Q: The target is a pyridoxamine 5'-phosphate oxidase family protein from Pseudomonadota.

Its sequence: MTEINADIESIIKQAILSFVATVNPDGTPNLSPKASLTVRNGALYFADIASPGTIRNLRRNPAVEINVVDIFQRRGYRFRGRALILPPGNDEYLMIADWVRATNGVEYPVNHVAKIETTSITALLSPAHVYAHPLRSQDEIRSTYYHKYGVTPIRRGE

The starting minibinder: SDDDKYGRLRATVTDDDTGKEVTVEVRVEKENKQSLIAGIILFAQEASEFTDEYEKLEAAVEAAASDEMKDYYSDDDIRFILFN

The two are predicted to dock like this:
């Protein structure tokens, strides 16, 4: 599966953080958390502000894997593919840089934009989804992990 | 006594569609760094129903931290979740 659907977009948003894996020159793994993973026109991008190691790795070896996980739904997605570092004059670079500046201010630094050419998208499910019997609803799973983590959403007008 | 065990992350967020302010609130257990981290993620999830704008989400998270929570966590801890 390589198409980004509404559930994938929802999980990207709900995860808040993404984890970008790249390959170092010596073949060891590099992992960098990002809050800027976004979907535009059905494609994945992240803007780089302060991860020069990630960008250097991707220029040498474009192999990339990205995980997003919603810790309360206990599910996520793995994106595997190749990253293309967009040149600053590129139309897609300008689109993403303009969007970042429109949402964060015109002086917000955008050093690089990566486009992810996804080769596979795989669902990530916690054991809570695999081994539950009877199967718990998504609301029951959220409530379990709100309780486990000591948090409670306060919602008015429900 | 239960009030002594709980803090809260609360701020207003301007809804992108309506222009109206909405209060977003999450209750967290005090003195538990796991609960603060999870609470910040949950607060951001709840606020994201009203805005996709990164600056508004960051401002809302920073505004939501109470003085009680900041005594236990640095600004760097808070920024790590959103900007590392």
């Amino acid at each position: 599966m390589t198409e980004i659907n509404a559930d994938i977009e929802s999980i990207i948003k709900q995860a808040i953080l993404s984890f970008v894996a790249t390959v170092n020159p010596d073949g060891t793994p590099n992992l960098s958390p990002k809050a800027s993973l976004t979907v535009r026109n059905g494609a994945l991008y992240f803007a780089d502000i302060a991860s020069p190691g990630t960008i250097r790795n991707l220029r040498r070896n474009p192999a990339v894997e990205i995980n997003v996980v919603d810790i309360f739904q206990r599910r996520g997605y793995r994106f595997r593919g190749r990253a293309l570092i967009l040149p600053p004059g590129n139309d897609e670079y300008l689109m993403i840089a303009d969007w970042v500046r429109a949402t964060n201010g015109v002086e917000y630094p955008v050093n690089h934009v990566a486009k992810i050419e996804t080769t596979s998208i795989t669902a990530l499910l916690s054991p809570a989804h695999v081994y539950a019997h009877p199967l718990r609803s998504q609301d029951e799973i959220r409530s379990t992990y709100y309780h486990k983590y000591g948090v409670t959403p306060i919602r008015r007008g429900e | 006594s239960d009030d002594d065990k709980y803090g809260r992350l609360r701020a207003t967020v301007t809804d992108d569609d309506t222009g109206k302010e909405v209060t977003v609130e999450v209750r967290v257990e005090k003195e538990n760094k796991q609960s603060l981290i999870a609470g910040i993620i949950l607060f951001a999830q709840e606020a994201s129903e009203f805005t996709d704008e990164y600056e508004k989400l960051e401002a809302a998270v920073e505004a939501a931290a109470s003085d009680e929570m900041k005594d236990y966590y640095s600004d760097d801890d808070i920024r790590f979740i959103l900007f590392n």

A: Every structure and outcome here is computed rather than measured, with each mutation judged by how a prediction model scores the interface.

Q: The first candidate changes the binder's glutamine 34 to tryptophan and serine 35 to histidine, in helix 1. What happens?

A: Gln34 rests against target Tyr149, and Ser35 hydrogen-bonds to that residue's backbone. The pair is predicted to be neutral, so the start remains the working design. Trp34 finds no steady partner, while His35 lies against target Tyr149 and Gly150, perhaps offsetting the lost bond.

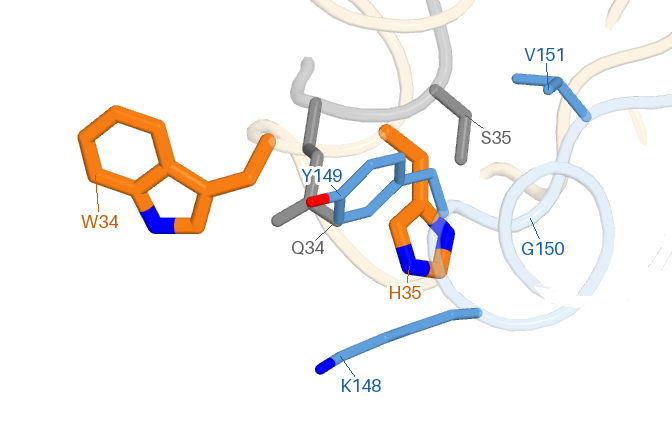
Glutamine 34 to tryptophan and serine 35 to histidine near target Tyr149 and Gly150, with old side chains gray, new ones orange and target residues blue. Here and below, any dashes link polar atoms that lie close in one sampled model; the text counts only contacts that most of the models share.

Q: What about arginine 27 to histidine, in strand 2?

A: Arg27 pairs its backbone with target Thr152 and touches Ile154. The candidate ranks about the same and is set aside. Histidine keeps both contacts, which suggests that arginine's charge matters little here.

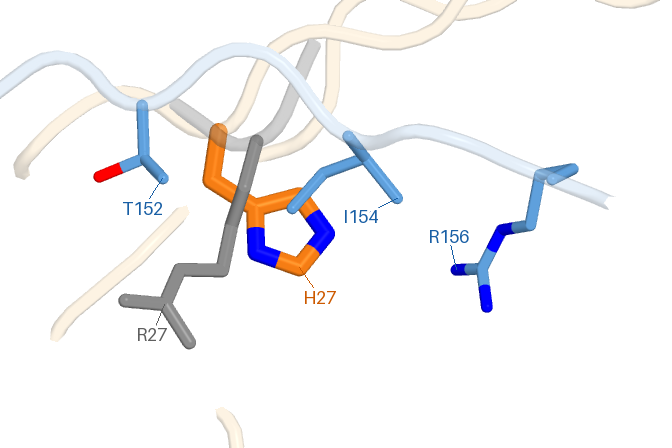
Arginine 27 to histidine beside target Thr152 and Ile154.

Q: And serine 35 to tyrosine with glutamine 45 to tryptophan?

A: Ser35 bonds to target Tyr149. Further along helix 1, Gln45 hydrogen-bonds to target Asp70 and the Gln14 backbone while touching Ile16 and Phe72. This candidate ranks far worse and is dropped. The model cannot place the binder reliably. Tryptophan may be too bulky for glutamine's polar niche, but the two mutations are not separated.

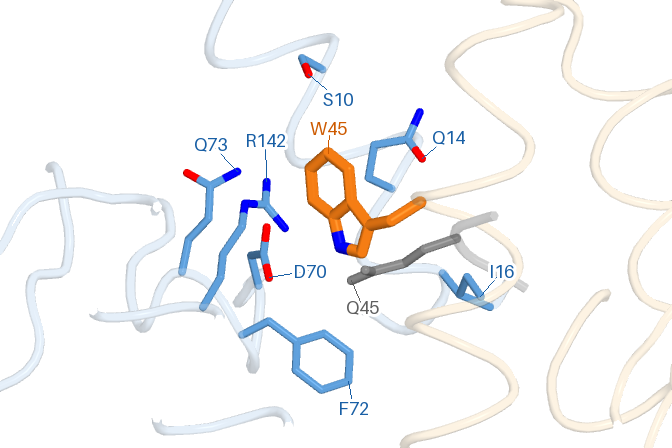
Glutamine 45 to tryptophan among target Gln14, Ile16, Asp70 and Phe72.

Q: How does leucine 42 to alanine fare?

A: Leu42, in helix 1, sits against target Phe72, Tyr146, Val151 and Pro153. The mutation is computed to be neutral and is not kept. Alanine reaches only Phe72, but new contacts elsewhere, including binder Val26 against target Pro153, may compensate.

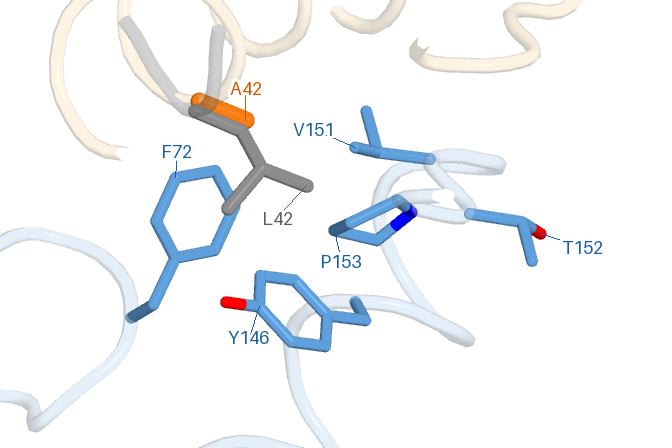
Leucine 42 to alanine facing target Phe72, Tyr146, Val151 and Pro153.

Q: What comes of alanine 44 to phenylalanine with isoleucine 81 to valine?

A: Ala44, in helix 1, touches target Ile16, and Ile81, in helix 3, grazes target Leu17. The candidate is superior by the score and becomes the working design. Binder Phe44, Val81 and Ile41 all meet Ile16, although Gln45 leaves it. Fuller burial of that hydrophobic side chain is a plausible reason, with neither mutation credited alone.

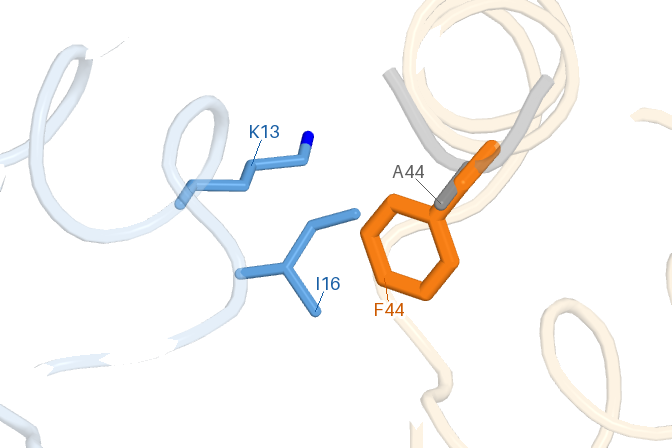
Alanine 44 to phenylalanine near target Lys13 and Ile16.

Q: In helix 2, what about tyrosine 54 to lysine with lysine 56 to valine?

A: Tyr54 now leans on target Thr103, and Lys56 has no steady partner. The pair is predicted to be beneficial, and both are carried forward. Lys54 spans target Ala102 and Thr103, while Val56 makes no lasting contact. Binder Glu53 gains a hydrogen bond to target Trp99, though Asp52 loses its salt bridge to target Lys13. Helix 2 may simply sit better against this target helix.

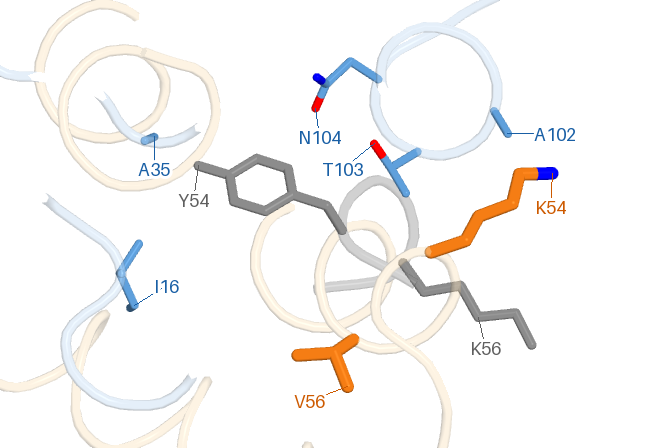
Tyrosine 54 to lysine and lysine 56 to valine near target Ala102, Thr103 and Asn104.

Q: What if the only mutation is phenylalanine 44 to alanine?

A: Phe44 lies against target Ile16. The reversal leaves the ranking essentially unchanged, and Phe44 stays. Alanine still touches Ile16, though binder Ile41 no longer does, so the ring seems dispensable in this setting.

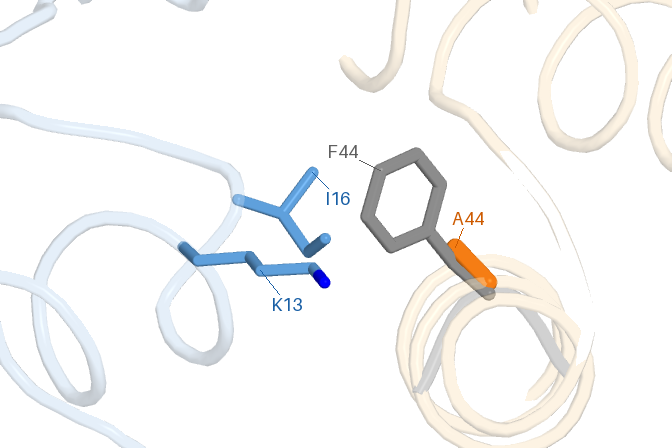
Phenylalanine 44 to alanine near target Lys13 and Ile16.

Q: And glutamate 29 to lysine with glutamate 53 to asparagine?

A: Glu29, in strand 2, pairs its backbone with target Gly150, and Glu53 bonds to target Trp99. The combination is predicted to be neutral and is not adopted. Lys29 touches Gly150 without the backbone bond, and Asn53 only brushes target Lys13, Trp99 and Thr103. Neither negative charge appears essential.

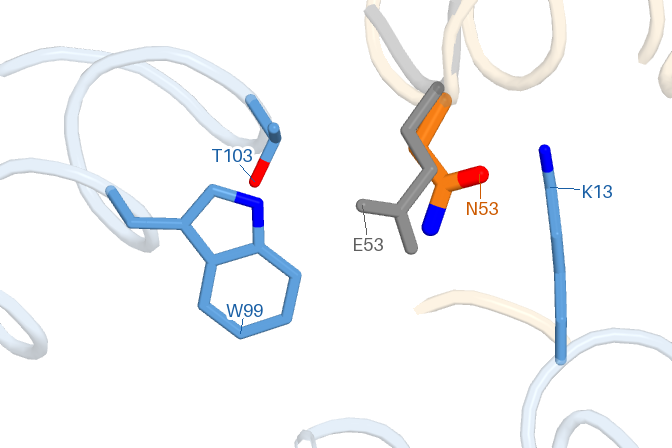
Glutamate 53 to asparagine near target Lys13, Trp99 and Thr103.

Q: How about glutamine 45 to tyrosine with glutamate 46 to leucine?

A: Gln45 bonds to target Gln14 and Asp70, while Glu46 touches target Pro153 and forms a salt bridge with Arg155. The candidate is predicted to bind far more weakly and is discarded. Tyr45 still touches Gln14, and Leu46 touches Pro153, but the hydrogen bonds and salt bridge are gone. Losing these polar links is the likely cost, though each mutation's share is unknown.

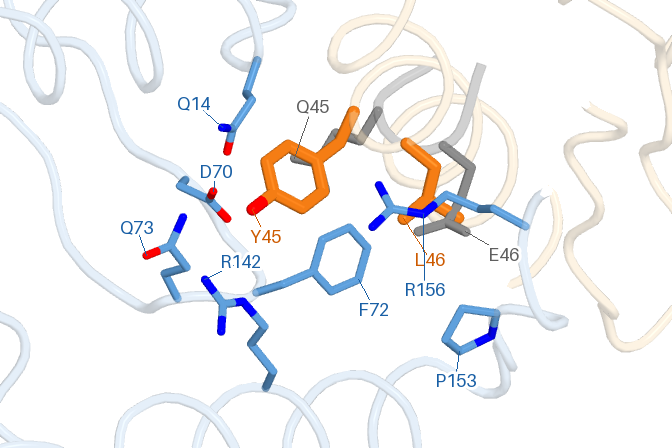
Glutamine 45 to tyrosine and glutamate 46 to leucine near target Gln14, Asp70, Phe72 and Pro153.

Q: What does serine 35 to aspartate do?

A: In the working design, Ser35 hydrogen-bonds to the backbones of target Tyr149 and Gly150. The candidate ranks level, so serine stays. Asp35 rests on Tyr149 without either bond, and binder Glu25 gains a salt bridge to target Arg156. The serine's bonds look replaceable.

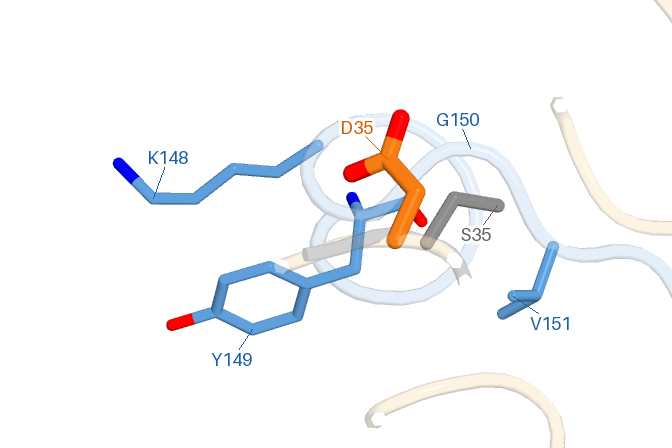
Serine 35 to aspartate beside target Tyr149 and Gly150.

Q: And glutamate 29 to threonine?

A: Glu29 lies against target Gly150, backbone bonded to backbone. The mutation is computed to be strongly unfavorable and is rejected. No dependable binding arrangement emerges, and the contacts do not explain why. The candidate with lysine here loses both the negative charge and the bond without penalty, so threonine's branched shape might be responsible, although it usually suits strands.

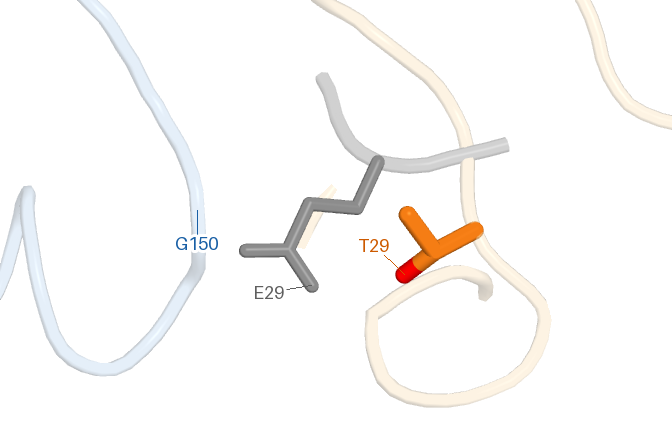
Glutamate 29 to threonine beside target Gly150.

Q: What about leucine 57 to lysine, in helix 2?

A: Leu57 rests on target Thr103. This candidate is predicted to bind more tightly and becomes the working design. Lys57 hydrogen-bonds to target Asn104, and a long side chain with a polar tip probably suits that polar spot better than leucine. Binder Arg79 and Leu82 also settle against target Tyr108 and Ile16, respectively, while Glu53 loses its bond to target Trp99.

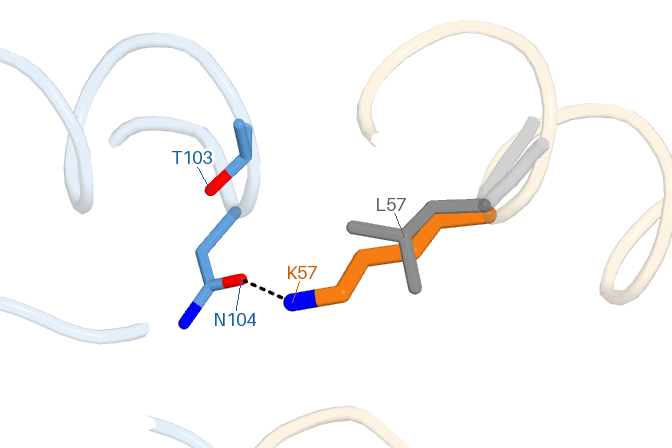
Leucine 57 to lysine beside target Thr103 and Asn104.

Q: How does serine 35 to phenylalanine with valine 81 to aspartate compare?

A: Ser35 bonds to target Tyr149 and Gly150, and Val81 touches target Ile16. The pair is far inferior by the score and is dropped. The binder shifts, leaving Phe35 without a steady partner and Asp81 just grazing target Tyr108, and the salt bridge from Glu46 to target Arg155 breaks. A charge beside hydrophobic Ile16 could be to blame, as could a large ring at position 35.

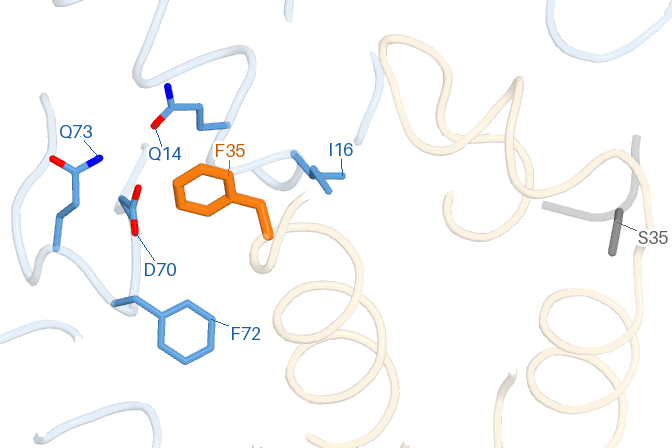
Serine 35 to phenylalanine, with the old binder laid onto the new pose, near target Gln14, Ile16, Asp70 and Phe72.

Q: And arginine 79 to aspartate, in helix 3?

A: Arg79 lies along target Tyr108 and hydrogen-bonds to it. Reversing the charge is predicted to be neutral, and arginine stays. Asp79 also bonds to Tyr108, whose hydroxyl can either donate or accept, which may explain the indifference.

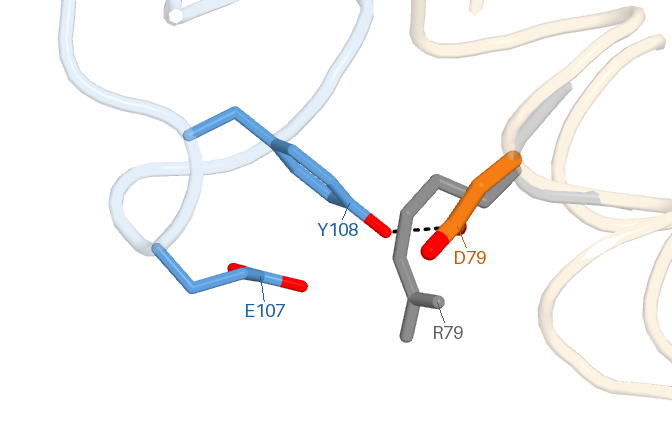
Arginine 79 to aspartate near target Glu107 and Tyr108.

Q: What follows from phenylalanine 44 to alanine with glutamate 53 to proline?

A: Phe44 touches target Ile16, and Glu53 now rests on target Thr103. The candidate ranks about even with the working design, which stands. Ala44 keeps the Ile16 contact, and Pro53 meets target Trp99. Proline is probably tolerated because it sits at the beginning of helix 2, where its missing backbone hydrogen costs little.

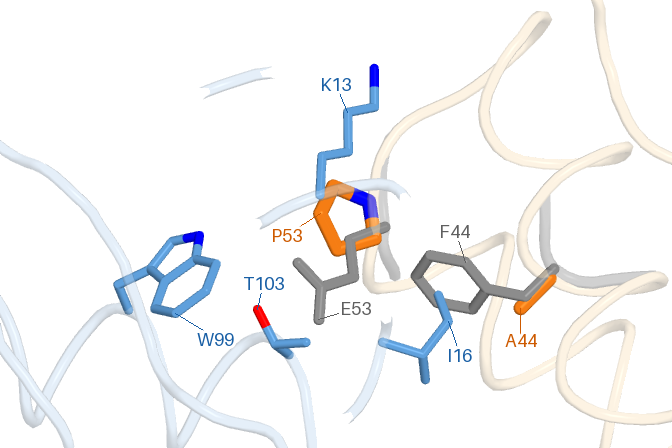
Phenylalanine 44 to alanine and glutamate 53 to proline near target Ile16, Trp99 and Thr103.

Q: What about serine 35 to asparagine with asparagine 84 to methionine?

A: Ser35 bonds to target Tyr149 and Gly150. Asn84, at the binder's tail, touches target Pro33 and pairs its backbone with target Ala35. The pair is computed to be neutral and is not kept. Asn35 retains the Tyr149 bond, while Met84 only skims target Ala35, Ile49 and Tyr108, suggesting that the terminal contacts add little.

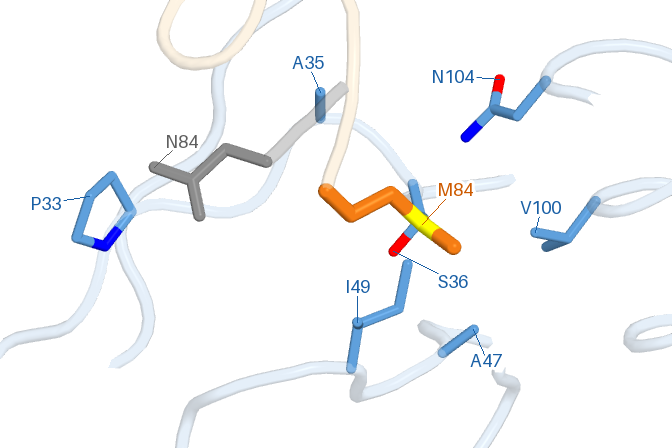
Asparagine 84 to methionine near target Pro33, Ala35 and Ile49.

Q: And arginine 79 to phenylalanine with valine 81 to isoleucine?

A: Arg79 bonds to target Tyr108, and Val81 contacts target Ile16. By the score this is a tie, so neither mutation carries forward. Both new side chains make only glancing contact, but binder Phe83 and Asn84 gain hydrogen bonds to target Tyr108 and Pro33, respectively, which may make up the difference.

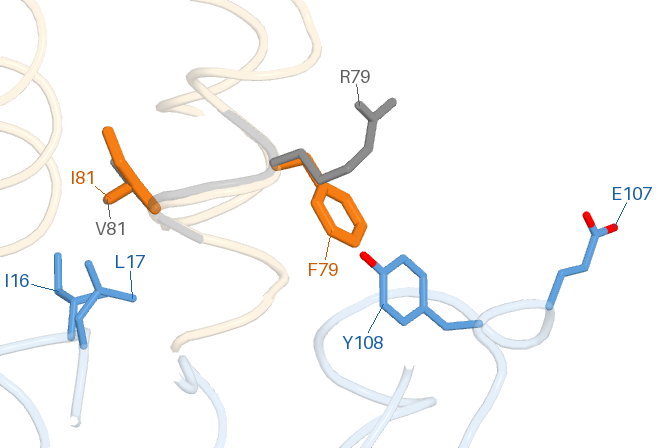
Arginine 79 to phenylalanine and valine 81 to isoleucine near target Ile16, Leu17 and Tyr108.

Q: How does alanine 38 to proline fare?

A: Ala38, in helix 1, nestles against target Phe72 and Tyr149. The mutation is predicted to be neutral, and alanine stays. Proline keeps both contacts and adds target Ile71, but binder Gln34 leaves Tyr149 and Ser35 loses its bond to target Gly150. The gains and losses may cancel.

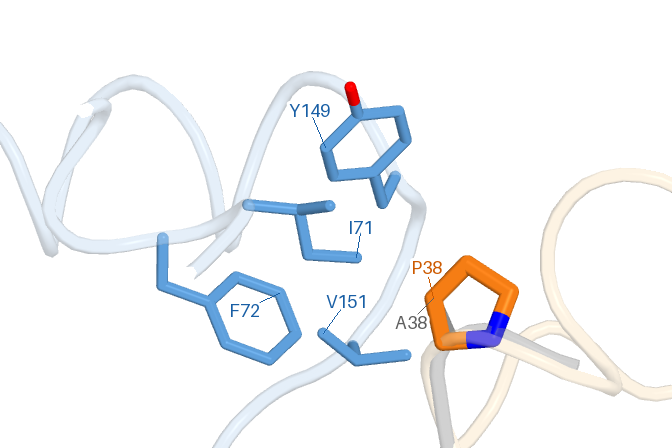
Alanine 38 to proline among target Ile71, Phe72 and Tyr149.

Q: Which design ranks best overall?

A: It carries alanine 44 to phenylalanine, tyrosine 54 to lysine, lysine 56 to valine, leucine 57 to lysine and isoleucine 81 to valine. It ranks far better than the start, and its interface is predicted with confidence.

Its sequence: SDDDKYGRLRATVTDDDTGKEVTVEVRVEKENKQSLIAGIILFFQEASEFTDEKEVKEAAVEAAASDEMKDYYSDDDIRFVLFN

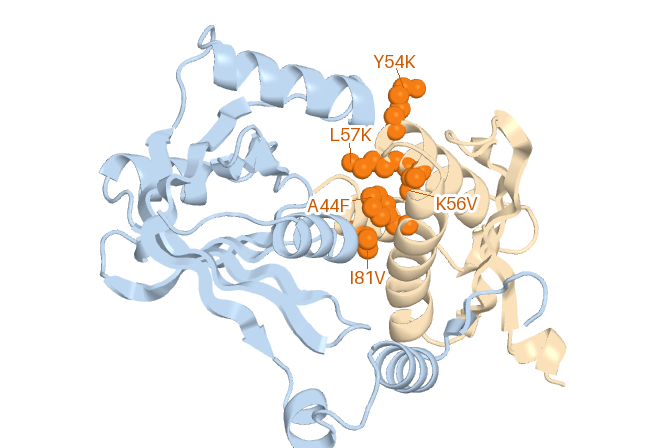
The whole final complex, with the target pale blue, the binder pale orange and side chains that differ from the start as orange spheres.

Q: What does this target want from a binder?

A: The predictions favor a strand whose backbone at binder positions 25, 27 and 29 pairs with target Ile154, Thr152 and Gly150. They also favor nonpolar side chains at 38, 41 and 42 over target Phe72, and at 41, 44, 81 and 82 around target Ile16. Size seems flexible at 42 and 44, where alanine is tolerated.

Among polar contacts, they favor Gln45 bonding to target Gln14 and Asp70, together with Glu46 facing target Arg155. Lys57, reaching target Asn104, is the only gain traced to a single mutation, while Lys54 and Val56 are favored as a pair.

They disfavor threonine at 29 and replacing Gln45 and Glu46 together with bulky, less polar residues. Tryptophan at 45, aspartate at 81 and tyrosine or phenylalanine at 35 also warrant caution, though each appears only in a double mutation. At 35, the predictions accept serine, aspartate, asparagine and histidine.